Biochemist: A tryptophan on a helix is the most distinctive residue at this site on our target, an ATP-grasp domain-containing protein from Planctomycetota.

The target sequence is MLYLQRFVQHPGYDIRILILDGQVLGSMKRISDTDFRTNVSRDARTDVHYPTATEVEYAQRAVACTGATLAGVDLLYDQAGELFVIEVNAVPGWRAFTRTTGIDVADQFVRWIEEHHG

The starting design, a 66-residue minibinder, is MPIDPDLLEKVAKFLQRKSKEKKKRILKLYFSNGSEAIIEVDENGDVKFTLPDKDSMIKDVELLPQ

Co-folded model of the target and the binder:
Amino acid sequence: MLYLQRFVQHPGYDIRILILDGQVLGSMKRISDTDFRTNVSRDARTDVHYPTATEVEYAQRAVACTGATLAGVDLLYDQAGELFVIEVNAVPGWRAFTRTTGIDVADQFVRWIEEHHG
Amino acid sequence: MPIDPDLLEKVAKFLQRKSKEKKKRILKLYFSNGSEAIIEVDENGDVKFTLPDKDSMIKDVELLPQ
Repeated sequence: MLYLQRFVQHPGYDIRILILDGQVLGSMKRISDTDFRTNVSRDARTDVHYPTATEVEYAQRAVACTGATLAGVDLLYDQAGELFVIEVNAVPGWRAFTRTTGIDVADQFVRWIEEHHG
Repeated sequence: MPIDPDLLEKVAKFLQRKSKEKKKRILKLYFSNGSEAIIEVDENGDVKFTLPDKDSMIKDVELLPQ
């Protein structure tokens, strides 16, 4: 009973962490509505996320391997609770991230430009 | 669109502030796929964008003149 309940309670979300110049700018999670057996539009809720030290370390290492200055990192936990980096990307959906977290990504990038190249 | 329009707008406004001395200002974004975007503001504050066709991660930035 308990074993089956843990298996069924597998989290249905992923985590997006944005990295600017090697530092965490912010994070959100995208929570999938479980179980559409019909044709499903992509209805995912988003919430602000406060990443753990391990999540941050994984994201920072992943971005460092790409050499990107501004990137998003998508992570998830498998059924055993192991953390995986799924993708490093060009941050599709900046608007959703800004809406969810309150972090103005474009403004933060321009401020970074001014501080480092201005 | 390969670059978020909010980013383009904010970069343009930043460069317009820097061009108050009637100098042309240029910001180049270098992408991981080897392409680049160029945002230019001339002496009159007029903005020109030259954008790549494909999305990629921003790798580096160059602001001209320094």

How is each variant judged?

Structural biologist: Against the parent sequence, meaning the best design so far. Every structure and binding outcome here comes from computation rather than experiment.

Biochemist: Then characterise the outcome of S56V with V61A.

Structural biologist: Predicted binding is greatly impaired. In the parent, V61 on strand 4 rests against target F109, I113 and H117, while loop residue S56 only grazes target A90. The variant cannot be placed reliably on the target. Shortening V61 plausibly removes hydrophobic support, but the two mutations aren't separated.

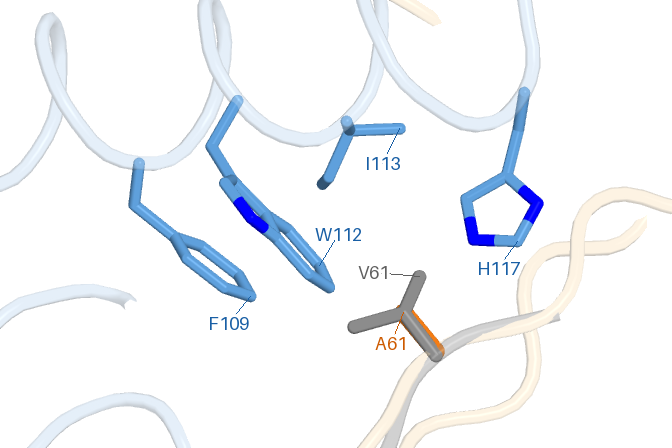
V61A beside target F109, W112, I113 and H117, with the old side chain gray, the new one orange and target residues blue. Only one of the repeated predictions is pictured each time, with dashes for its possible hydrogen bonds; only those that persist from model to model count as bonds in the text.

Biochemist: Would skipping D4F with D60R mean missing a better binder?

Structural biologist: No, it is predicted to bind about the same. Phenylalanine gives up the contact that loop residue D4 makes with target W94, and binder D6 leaves target A106. Position 60, on strand 4, only skims the target with either charge.

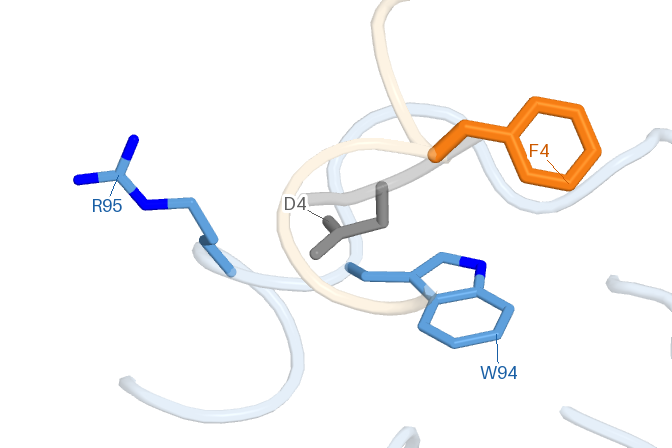
D4F with target W94 and R95.

Biochemist: What is the expected affinity change for K24P?

Structural biologist: None to speak of. Neither lysine nor proline holds a target contact from this loop. A salt bridge appears between binder K18 and target E114, without evident benefit.

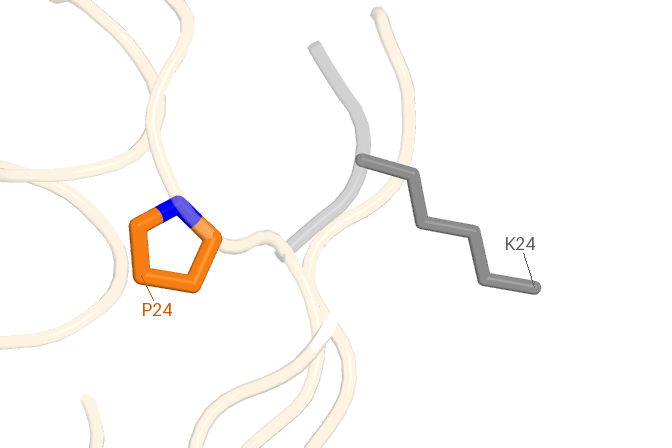
K24P, with the old binder laid onto the new pose and no target residue near enough to draw.

Biochemist: Assuming a variant with M1Q and M57P were built, would it beat the parent sequence?

Structural biologist: Yes, by prediction, and both mutations carry forward. Q1 reaches target P92, where methionine has no lasting contact. In the loop before strand 4, P57 keeps target A71, V88 and N89 but releases T66, A68 and A90, and binder D55 picks up A90. Proline may stiffen the approach to the strand, though either mutation could supply the gain.

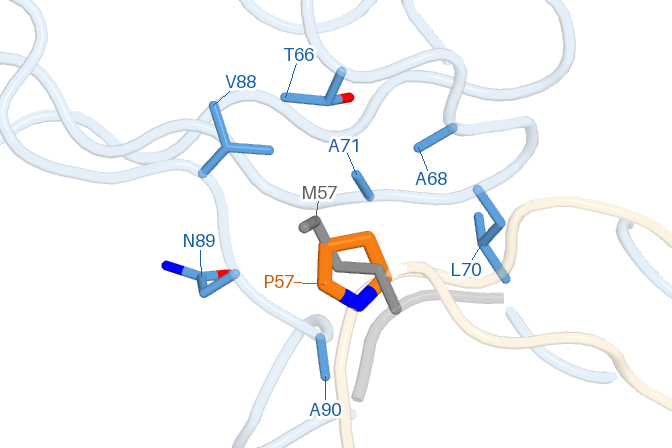
M57P among target T66, A68, A71, V88, N89 and A90.

Biochemist: How would you characterise D4P?

Structural biologist: Modelled binding is unchanged, so the parent keeps D4. Proline lies against target W94 as aspartate does. Binder L7 regains target A106, while binder P57 loses target V88.

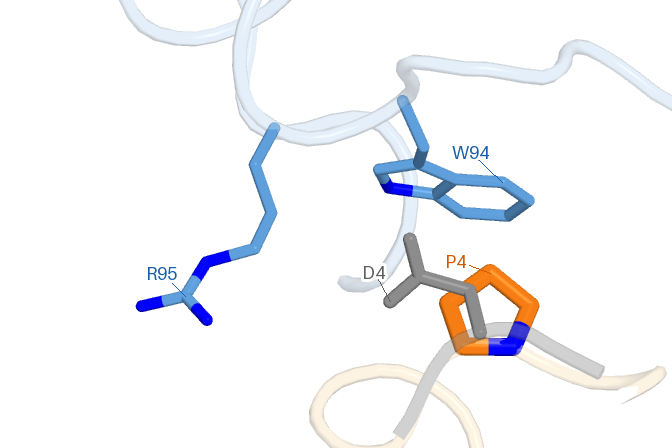
D4P beside target W94 and R95.

Biochemist: If I leave out F14H with K18Y, do I miss a better binder?

Structural biologist: No, predicted binding declines. On helix 1, F14 covers target V110, I113 and E114, whereas histidine sits against A106, D107 and V110. Y18 replaces a marginal lysine, hydrogen-bonding to target D107 and R111 and touching V110. Binder D6 gains a salt bridge to target R95, but binder L7 loses target F109. The helix seems to shift, with new polar contacts failing to repay lost hydrophobic ones.

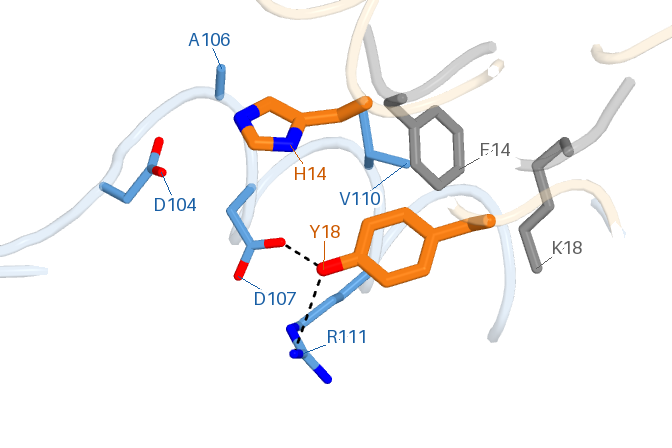
F14H and K18Y near target D104, A106, D107, V110 and R111, with the old binder laid onto the new pose.

Biochemist: What affinity change is expected from K18R with L29M?

Structural biologist: Essentially none is predicted. Position 18 stays at the fringe, and on strand 1, methionine only brushes target F109, which leucine contacts properly. A new salt bridge from binder R17 to target E114 might offset that.

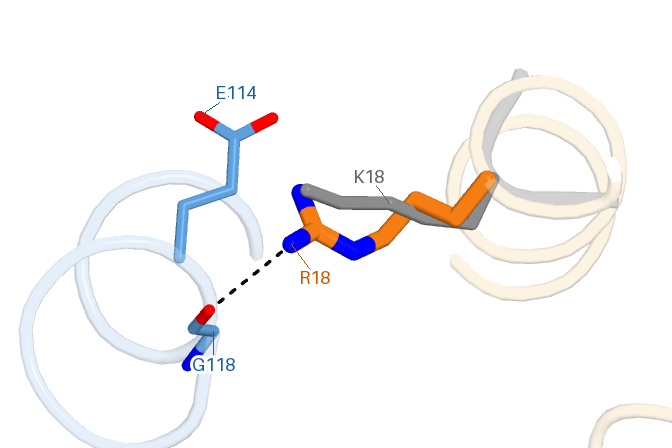
K18R near target E114 and G118.

Biochemist: Would K59Y outdo the parent sequence?

Structural biologist: Probably not; it is predicted to fall short. Either residue makes a backbone hydrogen bond from strand 4 to target T69, but tyrosine lacks lysine's contact with target G67. A slender, flexible side chain may suit this spot better than a ring.

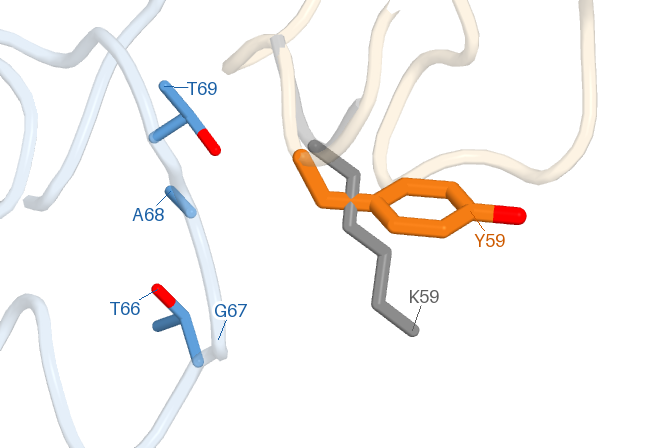
K59Y alongside target T66, G67, A68 and T69.

Biochemist: Describe the binding outcome of D55I.

Structural biologist: Predicted binding improves, and I55 joins the parent sequence. This loop position touches target A90 before and after, and binder L7 recovers target A106. Alanine offers only a methyl group, so isoleucine is presumably a better neighbour than a carboxylate, which is costly to strip of water.

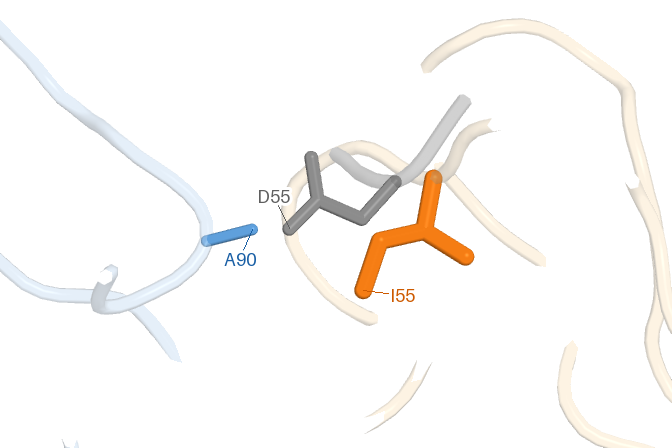
D55I next to target A90.

Biochemist: Would dropping I58M from the panel cost me a better binder?

Structural biologist: No, computed binding weakens. Both residues pair their strand 4 backbone with target T69 and L70 and nestle against L70 and F109. Binder V61 even gains target W112, so the contacts don't explain the decline. Perhaps the stiffer, beta-branched isoleucine supports the strand better.

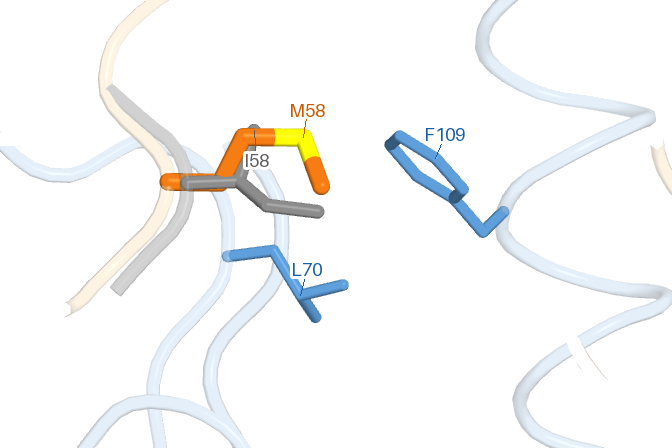
I58M with target L70 and F109.

Biochemist: What should happen to affinity with L7W plus K59Y?

Structural biologist: A large decrease is predicted. On helix 1, tryptophan meets target W94, A106 and F109 just as leucine does, and Y59 keeps the backbone bond to target T69. Binder D4 trades target W94 for a salt bridge with R95. K59Y is already unfavourable alone, but the steeper fall suggests that tryptophan may also crowd this patch.

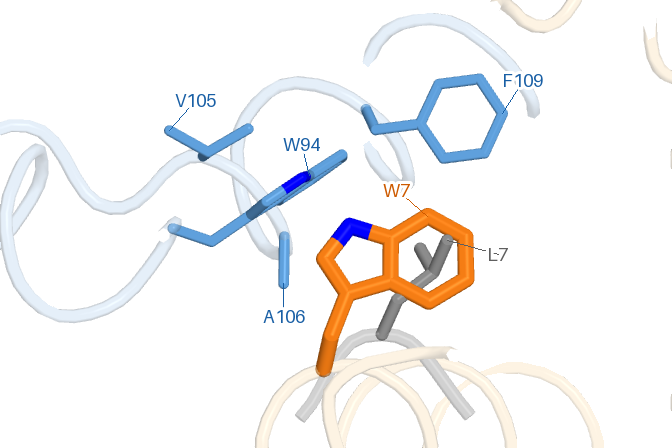
L7W among target W94, V105, A106 and F109.

Biochemist: If K59G were made, would it beat the parent?

Structural biologist: Probably not; its modelled binding is weaker. The backbone bond to target T69 survives, and binder V61 gains target W112 and H117, so the contacts offer no explanation. Glycine may loosen the strand. Taken with tyrosine, it suggests that the side chain matters even where the backbone does the bonding.

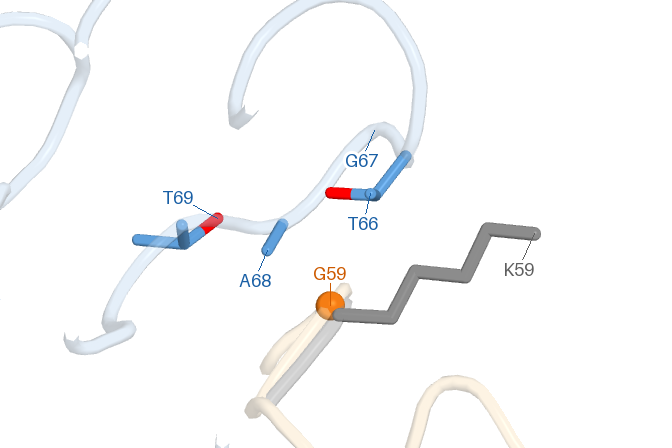
K59G alongside target T66, G67, A68 and T69.

Biochemist: Characterise the outcome of P57R.

Structural biologist: Predicted binding is severely impaired. Arginine keeps target A71, V88 and N89, adds T66 and A68, and hydrogen-bonds to the V88 backbone. However, target A90, which both P57 and I55 touch in the current parent, loses both partners. I infer that a long, charged side chain fits this largely nonpolar patch poorly and disturbs the loop.

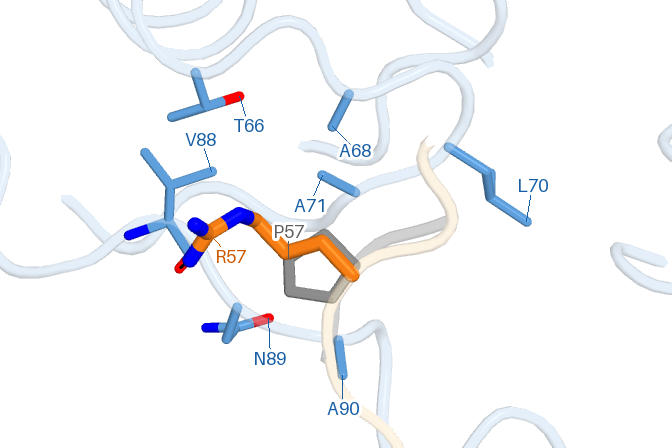
P57R among target T66, A68, A71, V88, N89 and A90.

Biochemist: Suppose I pass over D4M with P57W. Am I missing a better binder?

Structural biologist: No, predicted binding falls sharply. M4 leaves target W94 and merely grazes P92. W57 bonds to the backbone of target V88 and reaches T66 and A68, but loses A71 and N89. Binder I55 comes off target A90, and binder I58 loses both its backbone pairing and its packing with target L70. The bulky ring probably prises the strand away, though D4M may contribute.

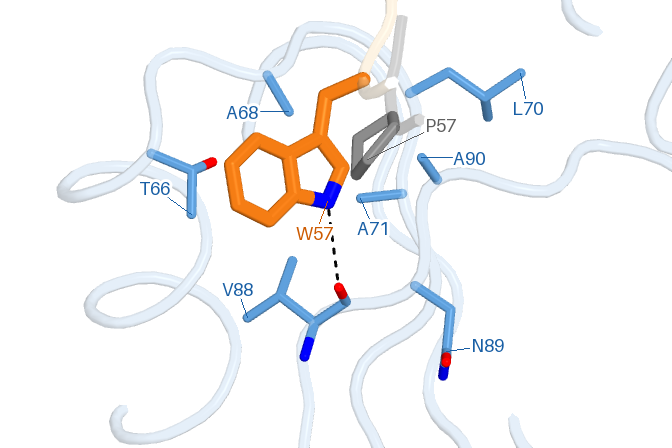
P57W among target T66, A68, L70, A71, V88, N89 and A90.

Biochemist: What is the expected affinity change for V11H, L29Y and I58L together?

Structural biologist: A large predicted decrease, with no trustworthy bound arrangement to inspect. In the parent, L29 and I58 both lean on target F109, and V11 on helix 1 lightly touches target V110. Reshaping that hydrophobic cluster while adding polar groups may spoil the fit, but no single mutation can be blamed.

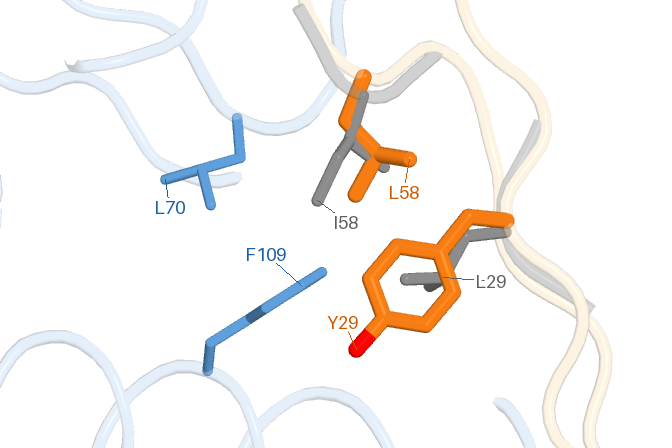
I58L and L29Y with target L70 and F109.

Biochemist: Would D4P, made in the current parent sequence, come out ahead?

Structural biologist: Most likely, yes; predicted binding improves, and P4 is kept. Proline preserves aspartate's contact with target W94, and binder D6 now hydrogen-bonds to that tryptophan. Proline may organise the start of helix 1. The same mutation is neutral in the earlier parent, which lacks only I55, and the contacts don't show how the two positions would be linked.

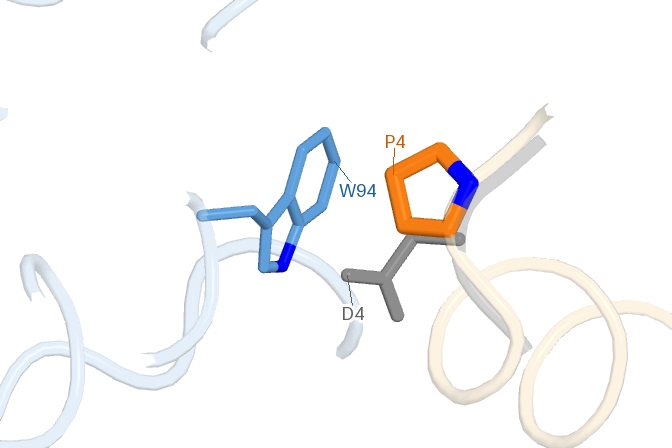
D4P beside target W94.

Biochemist: How does F14H fare by itself?

Structural biologist: Modelled binding is impaired. Histidine retains target V110 and E114 and adds a hydrogen bond to E114, but loses I113. Both variants with H14 give up that isoleucine, which suggests that reaching it is worth more than the polar bond.

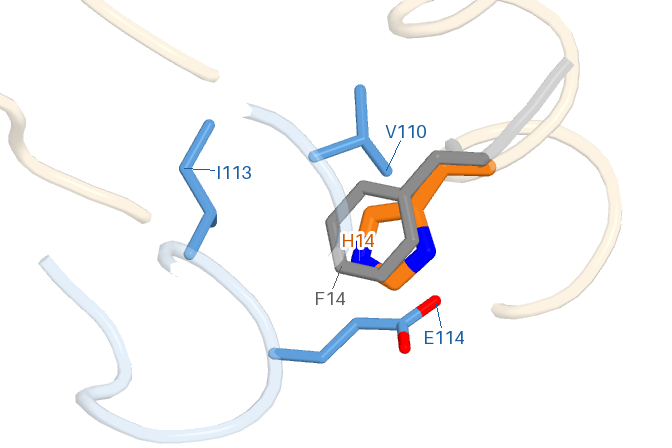
F14H facing target V110, I113 and E114.

Biochemist: Would omitting the variant with S32T, E36V and D60S mean missing a better binder?

Structural biologist: Yes, it is predicted to bind better, and all three carry forward. Loop residue T32 settles against target A68, which serine only skims. Position 36 on strand 2 has no stable target contact either way, and position 60 still just brushes target T69. Threonine's extra methyl is a plausible contributor, but its effect isn't isolated.

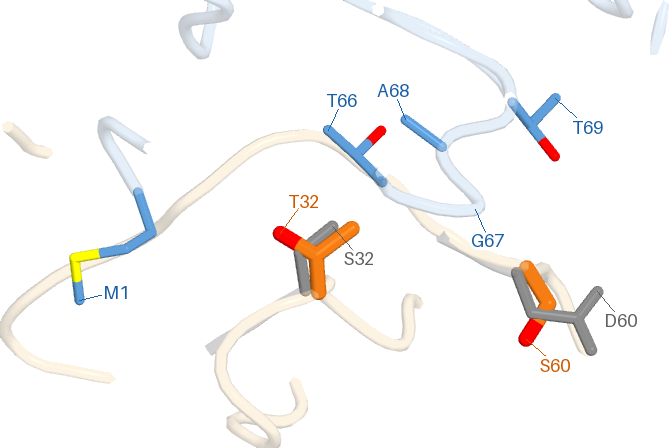
S32T and D60S near target M1, T66, G67, A68 and T69.

Biochemist: What affinity change do you expect for F14Y with R17A?

Structural biologist: No real change is predicted, so the parent stands. Tyrosine keeps target V110, I113 and E114 and hydrogen-bonds to E114. On the same helix, A17 drops arginine's faint contact with E114, and binder K10 gains a salt bridge to target D107. That fits the idea that position 14 mainly needs a ring reaching target I113.

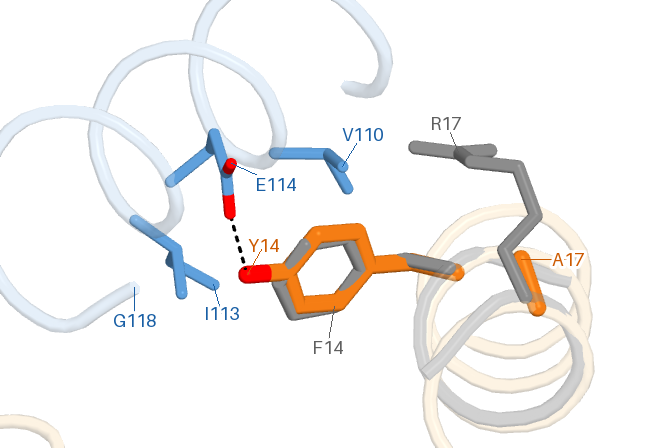
F14Y and R17A facing target V110, I113, E114 and G118.

Biochemist: Which design is best overall?

Structural biologist: The one carrying M1Q, D4P, S32T, E36V, D55I, M57P and D60S. It is predicted to bind far better than the starting design, and its interface is modelled with confidence.

Its sequence is QPIPPDLLEKVAKFLQRKSKEKKKRILKLYFTNGSVAIIEVDENGDVKFTLPDKISPIKSVELLPQ

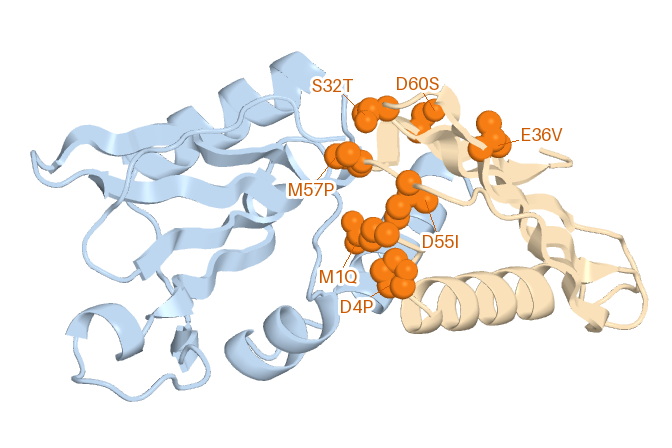
The whole final complex, with the target pale blue, the binder pale orange and side chains that differ from the start as orange spheres.

Biochemist: So what does this target want from a binder?

Structural biologist: The predictions favor a closely fitted hydrophobic surface beside a paired strand. Binder L7, L29, I58 and V61 gather around target F109, while the I58 backbone pairs with target T69 and L70. Isoleucine is preferred to methionine there, and lysine to tyrosine or glycine at 59. The preceding loop does best with nonpolar I55 on target A90 and compact P57 against target A71, V88 and N89.

On helix 1, position 14 suits phenylalanine or tyrosine reaching target I113, and K10 forms a salt bridge with target D104. Binder P4, D6 and L7 surround target W94. The predictions argue against long or bulky residues at 57 and histidine at 14 and, less certainly, against enlarging L7 or shrinking V61. Avoid trading hydrophobic fit or strand pairing for an extra hydrogen bond.